# Swapping residues in an antibody Fv against bacterial 5-hydroxyisourate hydrolase

The target, 5-hydroxyisourate hydrolase: MSAITTHVLDTSRGRPAAGVAVLLETRIAGGGWRVVGRGTTDDDGRLRDLLPPDFALEEGSYRLTFDAASYFAAQGTKGFYPEVSVTFVVRDAGAHYHVPLLLSPYGYTTYRGS

The starting Fv, numbered sequentially along each chain: VH: QVQLQESGPGLVKPSETLSLTCTVSGFSVFFFLNHWVRQAPGKGLEWLGVIESPDDTKYNTPFTSRLTISVDTSKNQFSLKLSSVTAADTAVYYCARSQNSPIDHWGQGTLVTVSS VL: EIVLTQSPDFQSVTPKEKVTITCRASQSIGNALHWYQQKPDQSPKLLIKHAKTLESGIPSRFSGSGSGTDFTLTINSLEAEDAATYYCQQGYNDLVTFGQGTKLEIK

Predicted complex (target, then binder):
Amino acid sequence: MSAITTHVLDTSRGRPAAGVAVLLETRIAGGGWRVVGRGTTDDDGRLRDLLPPDFALEEGSYRLTFDAASYFAAQGTKGFYPEVSVTFVVRDAGAHYHVPLLLSPYGYTTYRGS
Amino acid sequence: QVQLQESGPGLVKPSETLSLTCTVSGFSVFFFLNHWVRQAPGKGLEWLGVIESPDDTKYNTPFTSRLTISVDTSKNQFSLKLSSVTAADTAVYYCARSQNSPIDHWGQGTLVTVSS
Amino acid sequence: EIVLTQSPDFQSVTPKEKVTITCRASQSIGNALHWYQQKPDQSPKLLIKHAKTLESGIPSRFSGSGSGTDFTLTINSLEAEDAATYYCQQGYNDLVTFGQGTKLEIK
């Protein structure tokens, strides 16, 4: 279980969103982003191993990006979002951060869960 | 439905640059690690390099001076350029993807022959 | 640089036999070892990831074991379609490497 996790639910179907590719980045000096993790949601829509086991989480800004377009294309559904990006702050490097996505073709919600 | 397809010239003259493009479908190159691997006729697999982002590439040591891998996310493509080729560079070239460590999908491969 | 050494280089086998192929890493790589099958004129196909995990759609007669430096691919009850070359690949670090390959032929 990594320090940053997510869960994707397809609210248009009332089901977990399996097979969603996810990228995790951290903000670097100069305003750019560096990739620190990748994963794909499992059959329960969860992604538990996004960061390497020995990754040292640091304070700062992180960004999760979700491949919404490929997910809906595999379902035969058109959607509004090519991807969804969620930027959040890690203020306590010792904490766990769960950042779920409730996803539908033309809307989404995200929050800090547990 | 995940597919990778190599394209480019099958014949390259010695001392010139070998150039290949991988076009993918069923996934976006942005979300995955994108590799080039080659196999000389009758020989084993040889990893050439990977592009993790437009500014983050890693190359197998023998190729660091001759190899450039690039990505174009808007076209969902990534590319290989290998300069100063010789007959030793004759091989089947594969594009491939991974998310972390294992390479889970491969293109069909394209034979590139280096010959006068 | 991490070197992967496979054994044997070549093996002629009879259907229904158990086949064992080994891969030894020059330094510890934990479970970051993956196995591929390549049939003639085809692309490699992922069989086993992270030493032991069978890839989806791969027959259960294939299994993997090991950690650290010594890894084994096992085919329980070989089938004719398993005639192929098998490669190990070390996991994610600064460089990716492959073993030299093990060719299996049917007698």

All structures and binding effects here were computed, not measured.

## Heavy E52Y

The first variant, heavy E52Y, was predicted to bind far more weakly than the starting baseline. In CDR-H2, E52 had hydrogen-bonded through its backbone to target R38. With tyrosine, no reliable pose emerged, perhaps because the ring crowded that close approach.

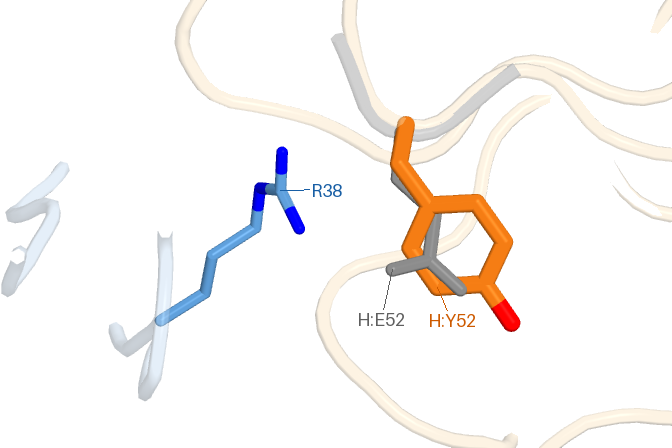
Heavy E52Y beside target R38, with the old side chain gray, the new one orange and the target blue. In every panel, a dashed line is a polar contact in that particular model; the description keeps to bonds found in a majority of the models.

## Heavy E52Y/D56V

Heavy E52Y/D56V also gave much weaker predicted binding. Heavy D56 had no lasting contact with the target, and making it hydrophobic did not compensate for the tyrosine.

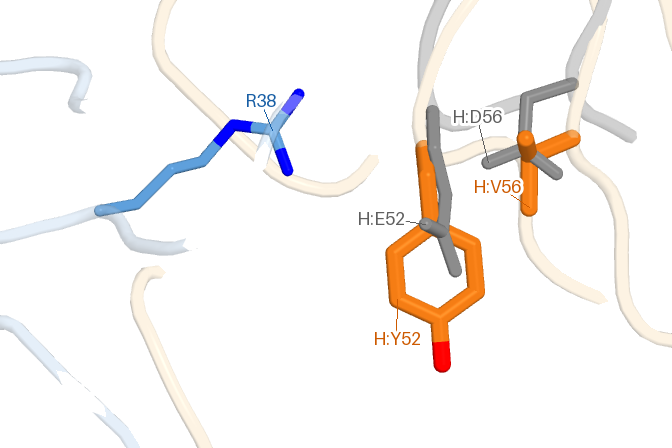
Heavy E52Y/D56V with target R38.

## Heavy Q99E/N100Y

With heavy Q99E/N100Y in CDR-H3, the Fv was predicted to bind far more weakly. Heavy Q99 had rested against target R38 and G39, hydrogen-bonding to the backbone of G39 and T40 and to the T40 side chain. Heavy N100 had only grazed R38. Glutamate lacks glutamine's hydrogen-bond donor, which may explain why the complex became uncertain, though the tyrosine could also have been responsible.

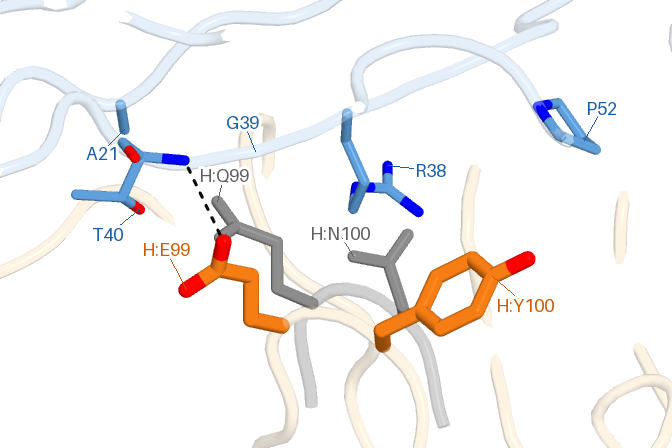
Heavy Q99E/N100Y near target R38, G39 and T40.

## Heavy L33W

Predicted binding fell sharply with heavy L33W. The CDR-H1 leucine had leaned on target R38. Tryptophan reached target G37 as well, and the backbones of heavy F30 and F31 gained hydrogen bonds to R38. These added contacts did not explain the loss.

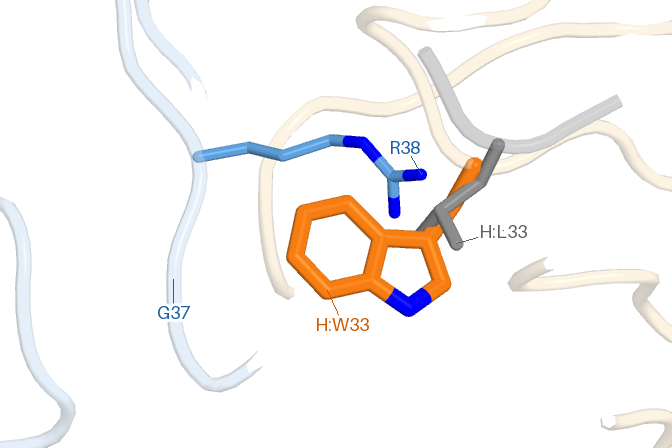
Heavy L33W with target G37 and R38.

## Light L95K

Light L95K was predicted to bind about as tightly as the baseline and was not kept. Neither residue at this CDR-L3 position engaged the target steadily, so the new charge had no evident partner.

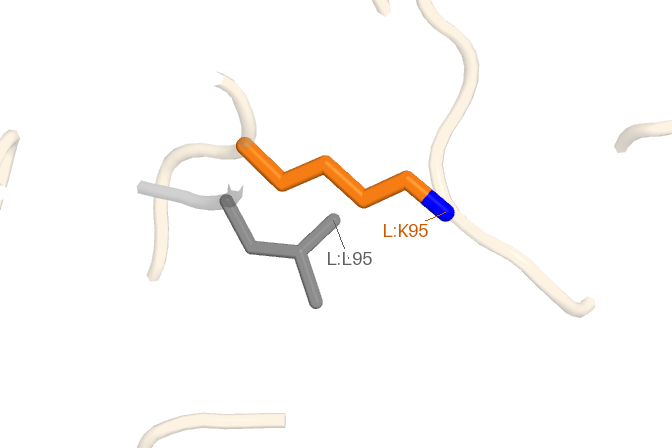
Light L95K, with no target residue near enough to draw.

## Heavy F32W/Q99Y

The heavy F32W/Q99Y variant was predicted to bind much more weakly. Heavy F32 had covered target A21, while heavy Q99 had bonded along the strand carrying target G39 and T40. The variant could not be placed with confidence, and either larger side chain may have fitted poorly against those strands.

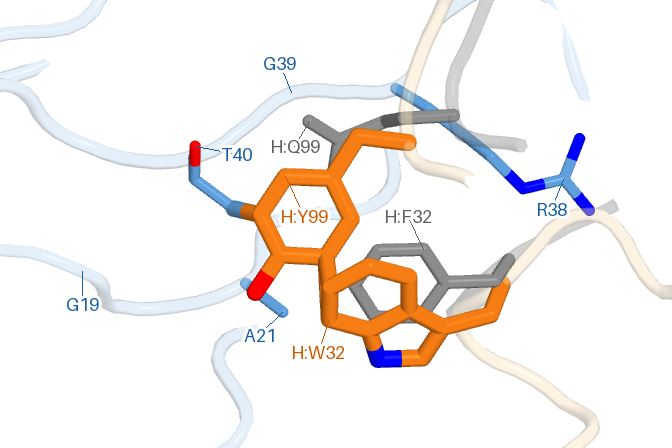
Heavy F32W/Q99Y near target A21, R38, G39 and T40.

## Heavy L33P

Heavy L33P greatly weakened predicted binding. Leucine had lain against target R38, whereas proline left no dependable pose. Its ring restricts the backbone and removes an amide hydrogen, which could have distorted CDR-H1.

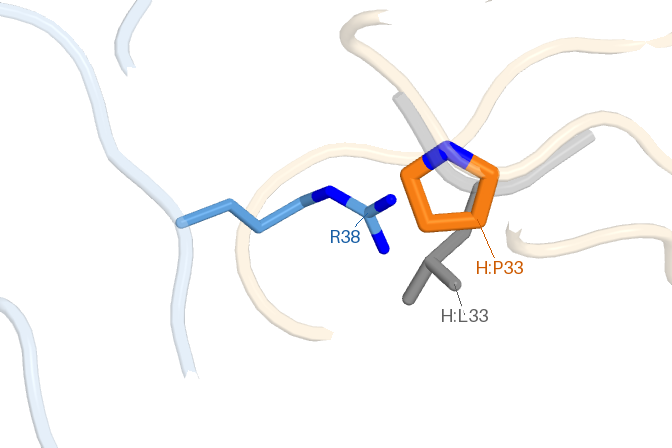
Heavy L33P beside target R38.

## Heavy F31S/Q99H

Far weaker binding was predicted for heavy F31S/Q99H. Heavy F31 had spanned target A21, V22, L23, T65, F66 and D67, a largely nonpolar patch that serine is too small to cover. Histidine also changed the hydrogen-bonding geometry available at heavy 99. The pose was uncertain, and the effects could not be separated.

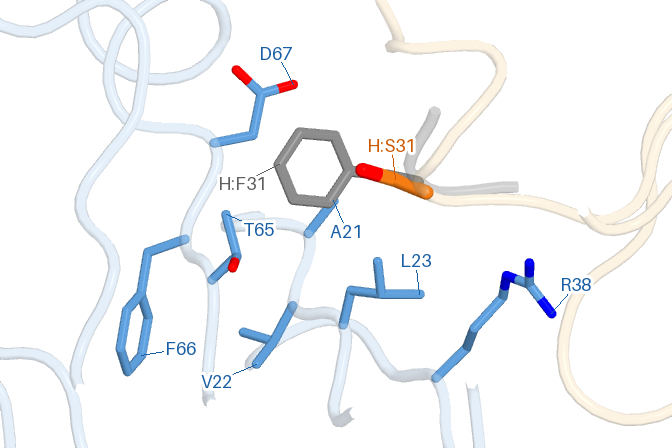
Heavy F31S laid onto the earlier pose, near target A21, V22, L23, T65, F66 and D67.

## Heavy F27Q/F31E

Heavy F27Q/F31E was predicted to bind much more weakly. Heavy F27 had only brushed target S70, while heavy F31 had a broad footprint. No clear pose remained. A negative charge on that nonpolar patch, close to target D67, was a plausible cause, but losing F27 might also have unsettled the loop.

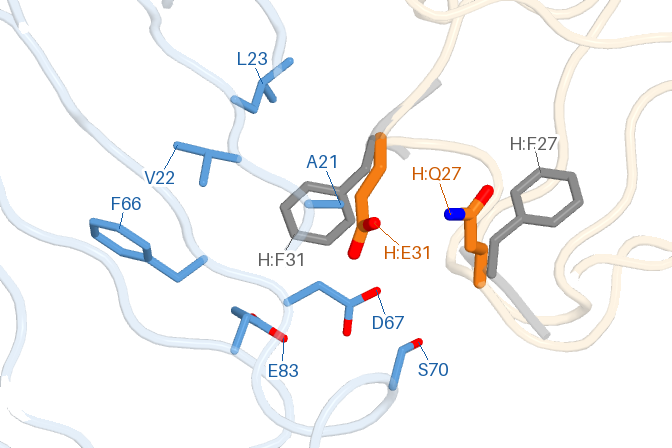
Heavy F27Q/F31E laid onto the earlier pose, near target A21, L23, F66, D67 and S70.

## Heavy L33F

With heavy L33F, predicted binding was again far weaker. Leucine's contact with target R38 gave way to an unresolved complex. Alongside tryptophan and proline, this suggested that heavy 33 tolerated rigid rings poorly.

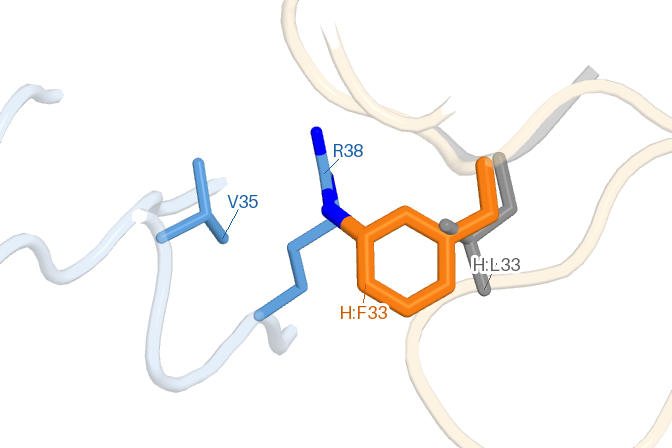
Heavy L33F with target V35 and R38.

## Heavy F31N/L33Q

The Fv carrying heavy F31N/L33Q was predicted to bind far more weakly. Polar amides replaced the hydrophobic side chains that had met the patch around target V22 and the nearby R38, and no convincing arrangement was found. Lost nonpolar packing was a likely reason, though neither swap was tested alone.

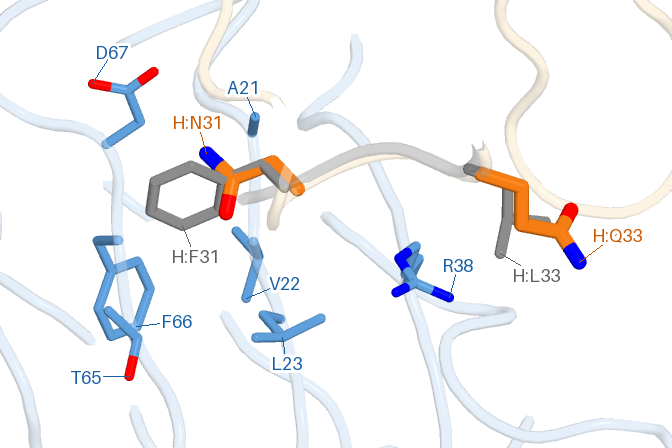
Heavy F31N/L33Q laid onto the earlier pose, near target A21, V22, L23, R38 and F66.

## Heavy N100K

Heavy N100K was predicted to bind more tightly and became the baseline. Where asparagine had merely skimmed target R38, lysine formed a salt bridge with target D49 and a hydrogen bond to its backbone. The backbone of heavy F31 also gained a hydrogen bond to R38. Lysine's length and positive charge probably let it reach an acidic loop residue that had gone unused.

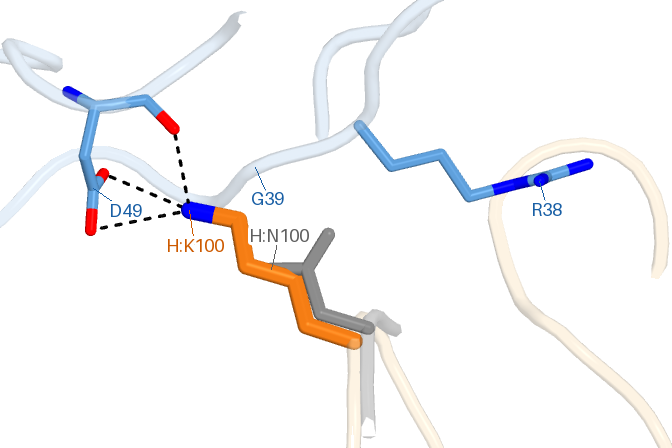
Heavy N100K with target R38, G39 and D49.

## Heavy F32N

Against this new baseline, heavy F32N was predicted to bind much more weakly. Phenylalanine had sat on target A21, and asparagine left the docking in doubt. The ring seemed to matter despite its small footprint, whether by burying the alanine or by supporting CDR-H1.

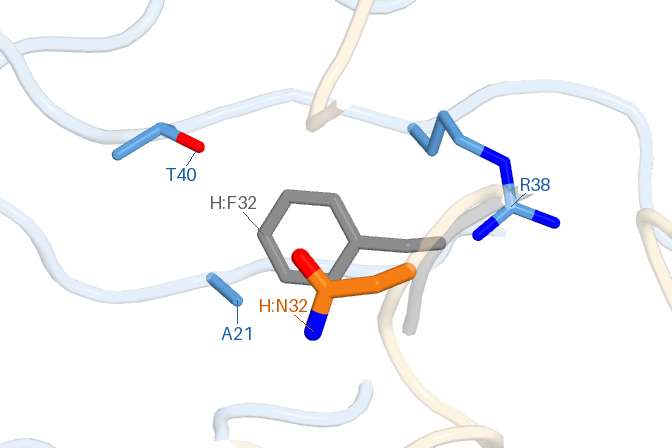
Heavy F32N near target A21, R38 and T40.

## Heavy F30L/E52Q

Tighter binding was predicted for heavy F30L/E52Q, and both swaps joined the baseline. Heavy L30 preserved the hydrophobic contact with target L23 and added a hydrogen bond from its own backbone to target R38. Heavy Q52 kept its backbone bond to R38 and engaged it through the side chain too. Better hydrogen bonding around the arginine may have helped, but neither swap could be credited alone.

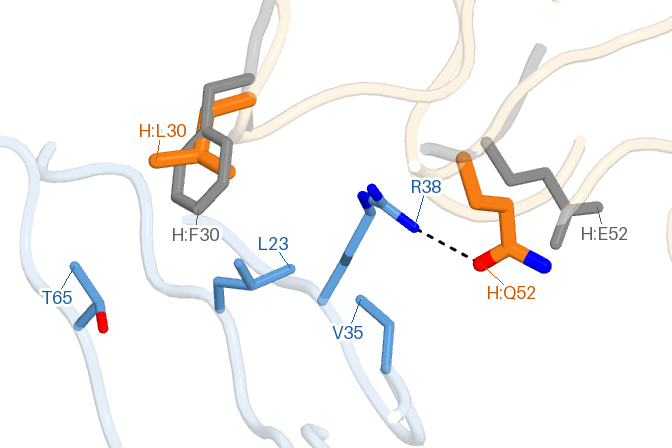
Heavy F30L/E52Q with target L23, V35, R38 and T65.

## Heavy T57A

Heavy T57A left predicted binding essentially unchanged and was not carried forward. Neither threonine nor alanine at this CDR-H2 position made a persistent target contact.

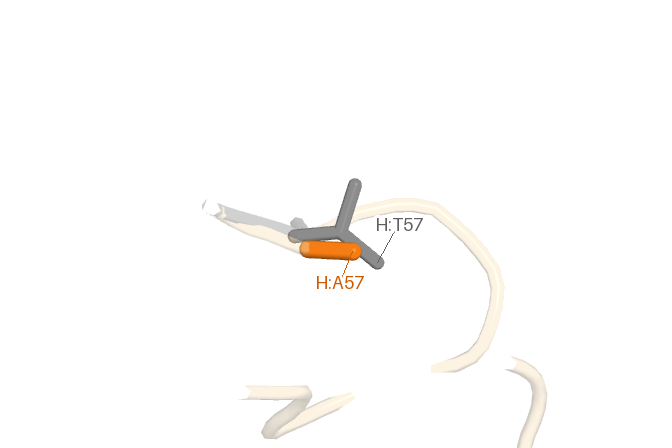
Heavy T57A, with no target residue within drawing range.

## Heavy S28G/L33M

Heavy S28G/L33M was predicted to bind more tightly and became the baseline. Heavy S28 had hardly reached target D67 and S70, whereas glycine hydrogen-bonded to D67 through its backbone, perhaps thanks to its greater flexibility. Meanwhile, heavy M33 touched target R38 more lightly than leucine had, and heavy L30 lost its packing against target L23. The pair thus improved despite losing some packing, with each swap's share unknown.

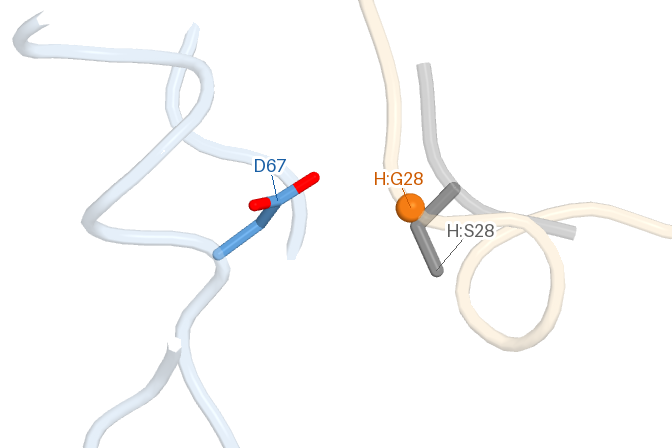
Heavy S28G beside target D67.

## Heavy Q52E/light K52S

Predicted binding held about level with heavy Q52E/light K52S, so the baseline stayed. By now heavy Q52 bonded to target R38 only through its backbone, and glutamate did the same. Light 52, in CDR-L2, had no steady contact before or after. This suggested that glutamine was not essential at heavy 52.

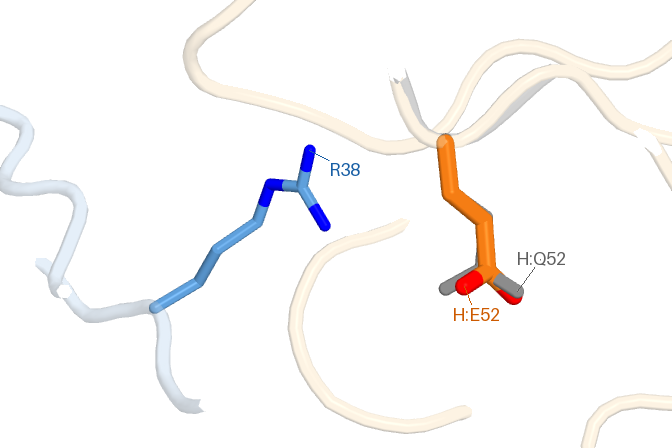
Heavy Q52E beside target R38.

## The final design

The best design carried heavy S28G/F30L/L33M/E52Q/N100K and an unchanged light chain. It was predicted to bind far more tightly than the start, with a confidently modelled interface.

Its sequence: VH: QVQLQESGPGLVKPSETLSLTCTVSGFGVLFFMNHWVRQAPGKGLEWLGVIQSPDDTKYNTPFTSRLTISVDTSKNQFSLKLSSVTAADTAVYYCARSQKSPIDHWGQGTLVTVSS VL: EIVLTQSPDFQSVTPKEKVTITCRASQSIGNALHWYQQKPDQSPKLLIKHAKTLESGIPSRFSGSGSGTDFTLTINSLEAEDAATYYCQQGYNDLVTFGQGTKLEIK

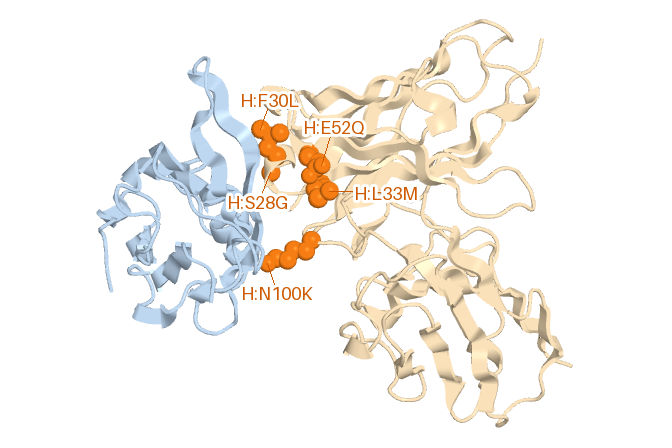
The final complex, with the target pale blue, the binder pale orange and the changed side chains as orange spheres.

## What this target wants from a binder

The predictions favored an interface carried by the heavy chain. Its core was aromatic F31 on the target's A21–L23 and T65–D67 patch, aromatic F32 on target A21, and the amide of Q99 bonding to target G39 and T40. Every variant that altered this core was predicted to bind far more weakly, although only F32 was changed alone.

Around the core, they favored a long, positive lysine at heavy 100 for target D49, and backbone hydrogen bonds from heavy 30, 31 and 52 to target R38. Glycine at heavy 28 and leucine at heavy 30 each belonged to a favorable pair of swaps. Heavy 33 accepted flexible, nonpolar leucine or methionine, and heavy 52 accepted glutamine or glutamate.

The predictions argued against tyrosine at heavy 52, aromatic rings or proline at heavy 33, and polar replacements for the phenylalanines at heavy 31 and 32.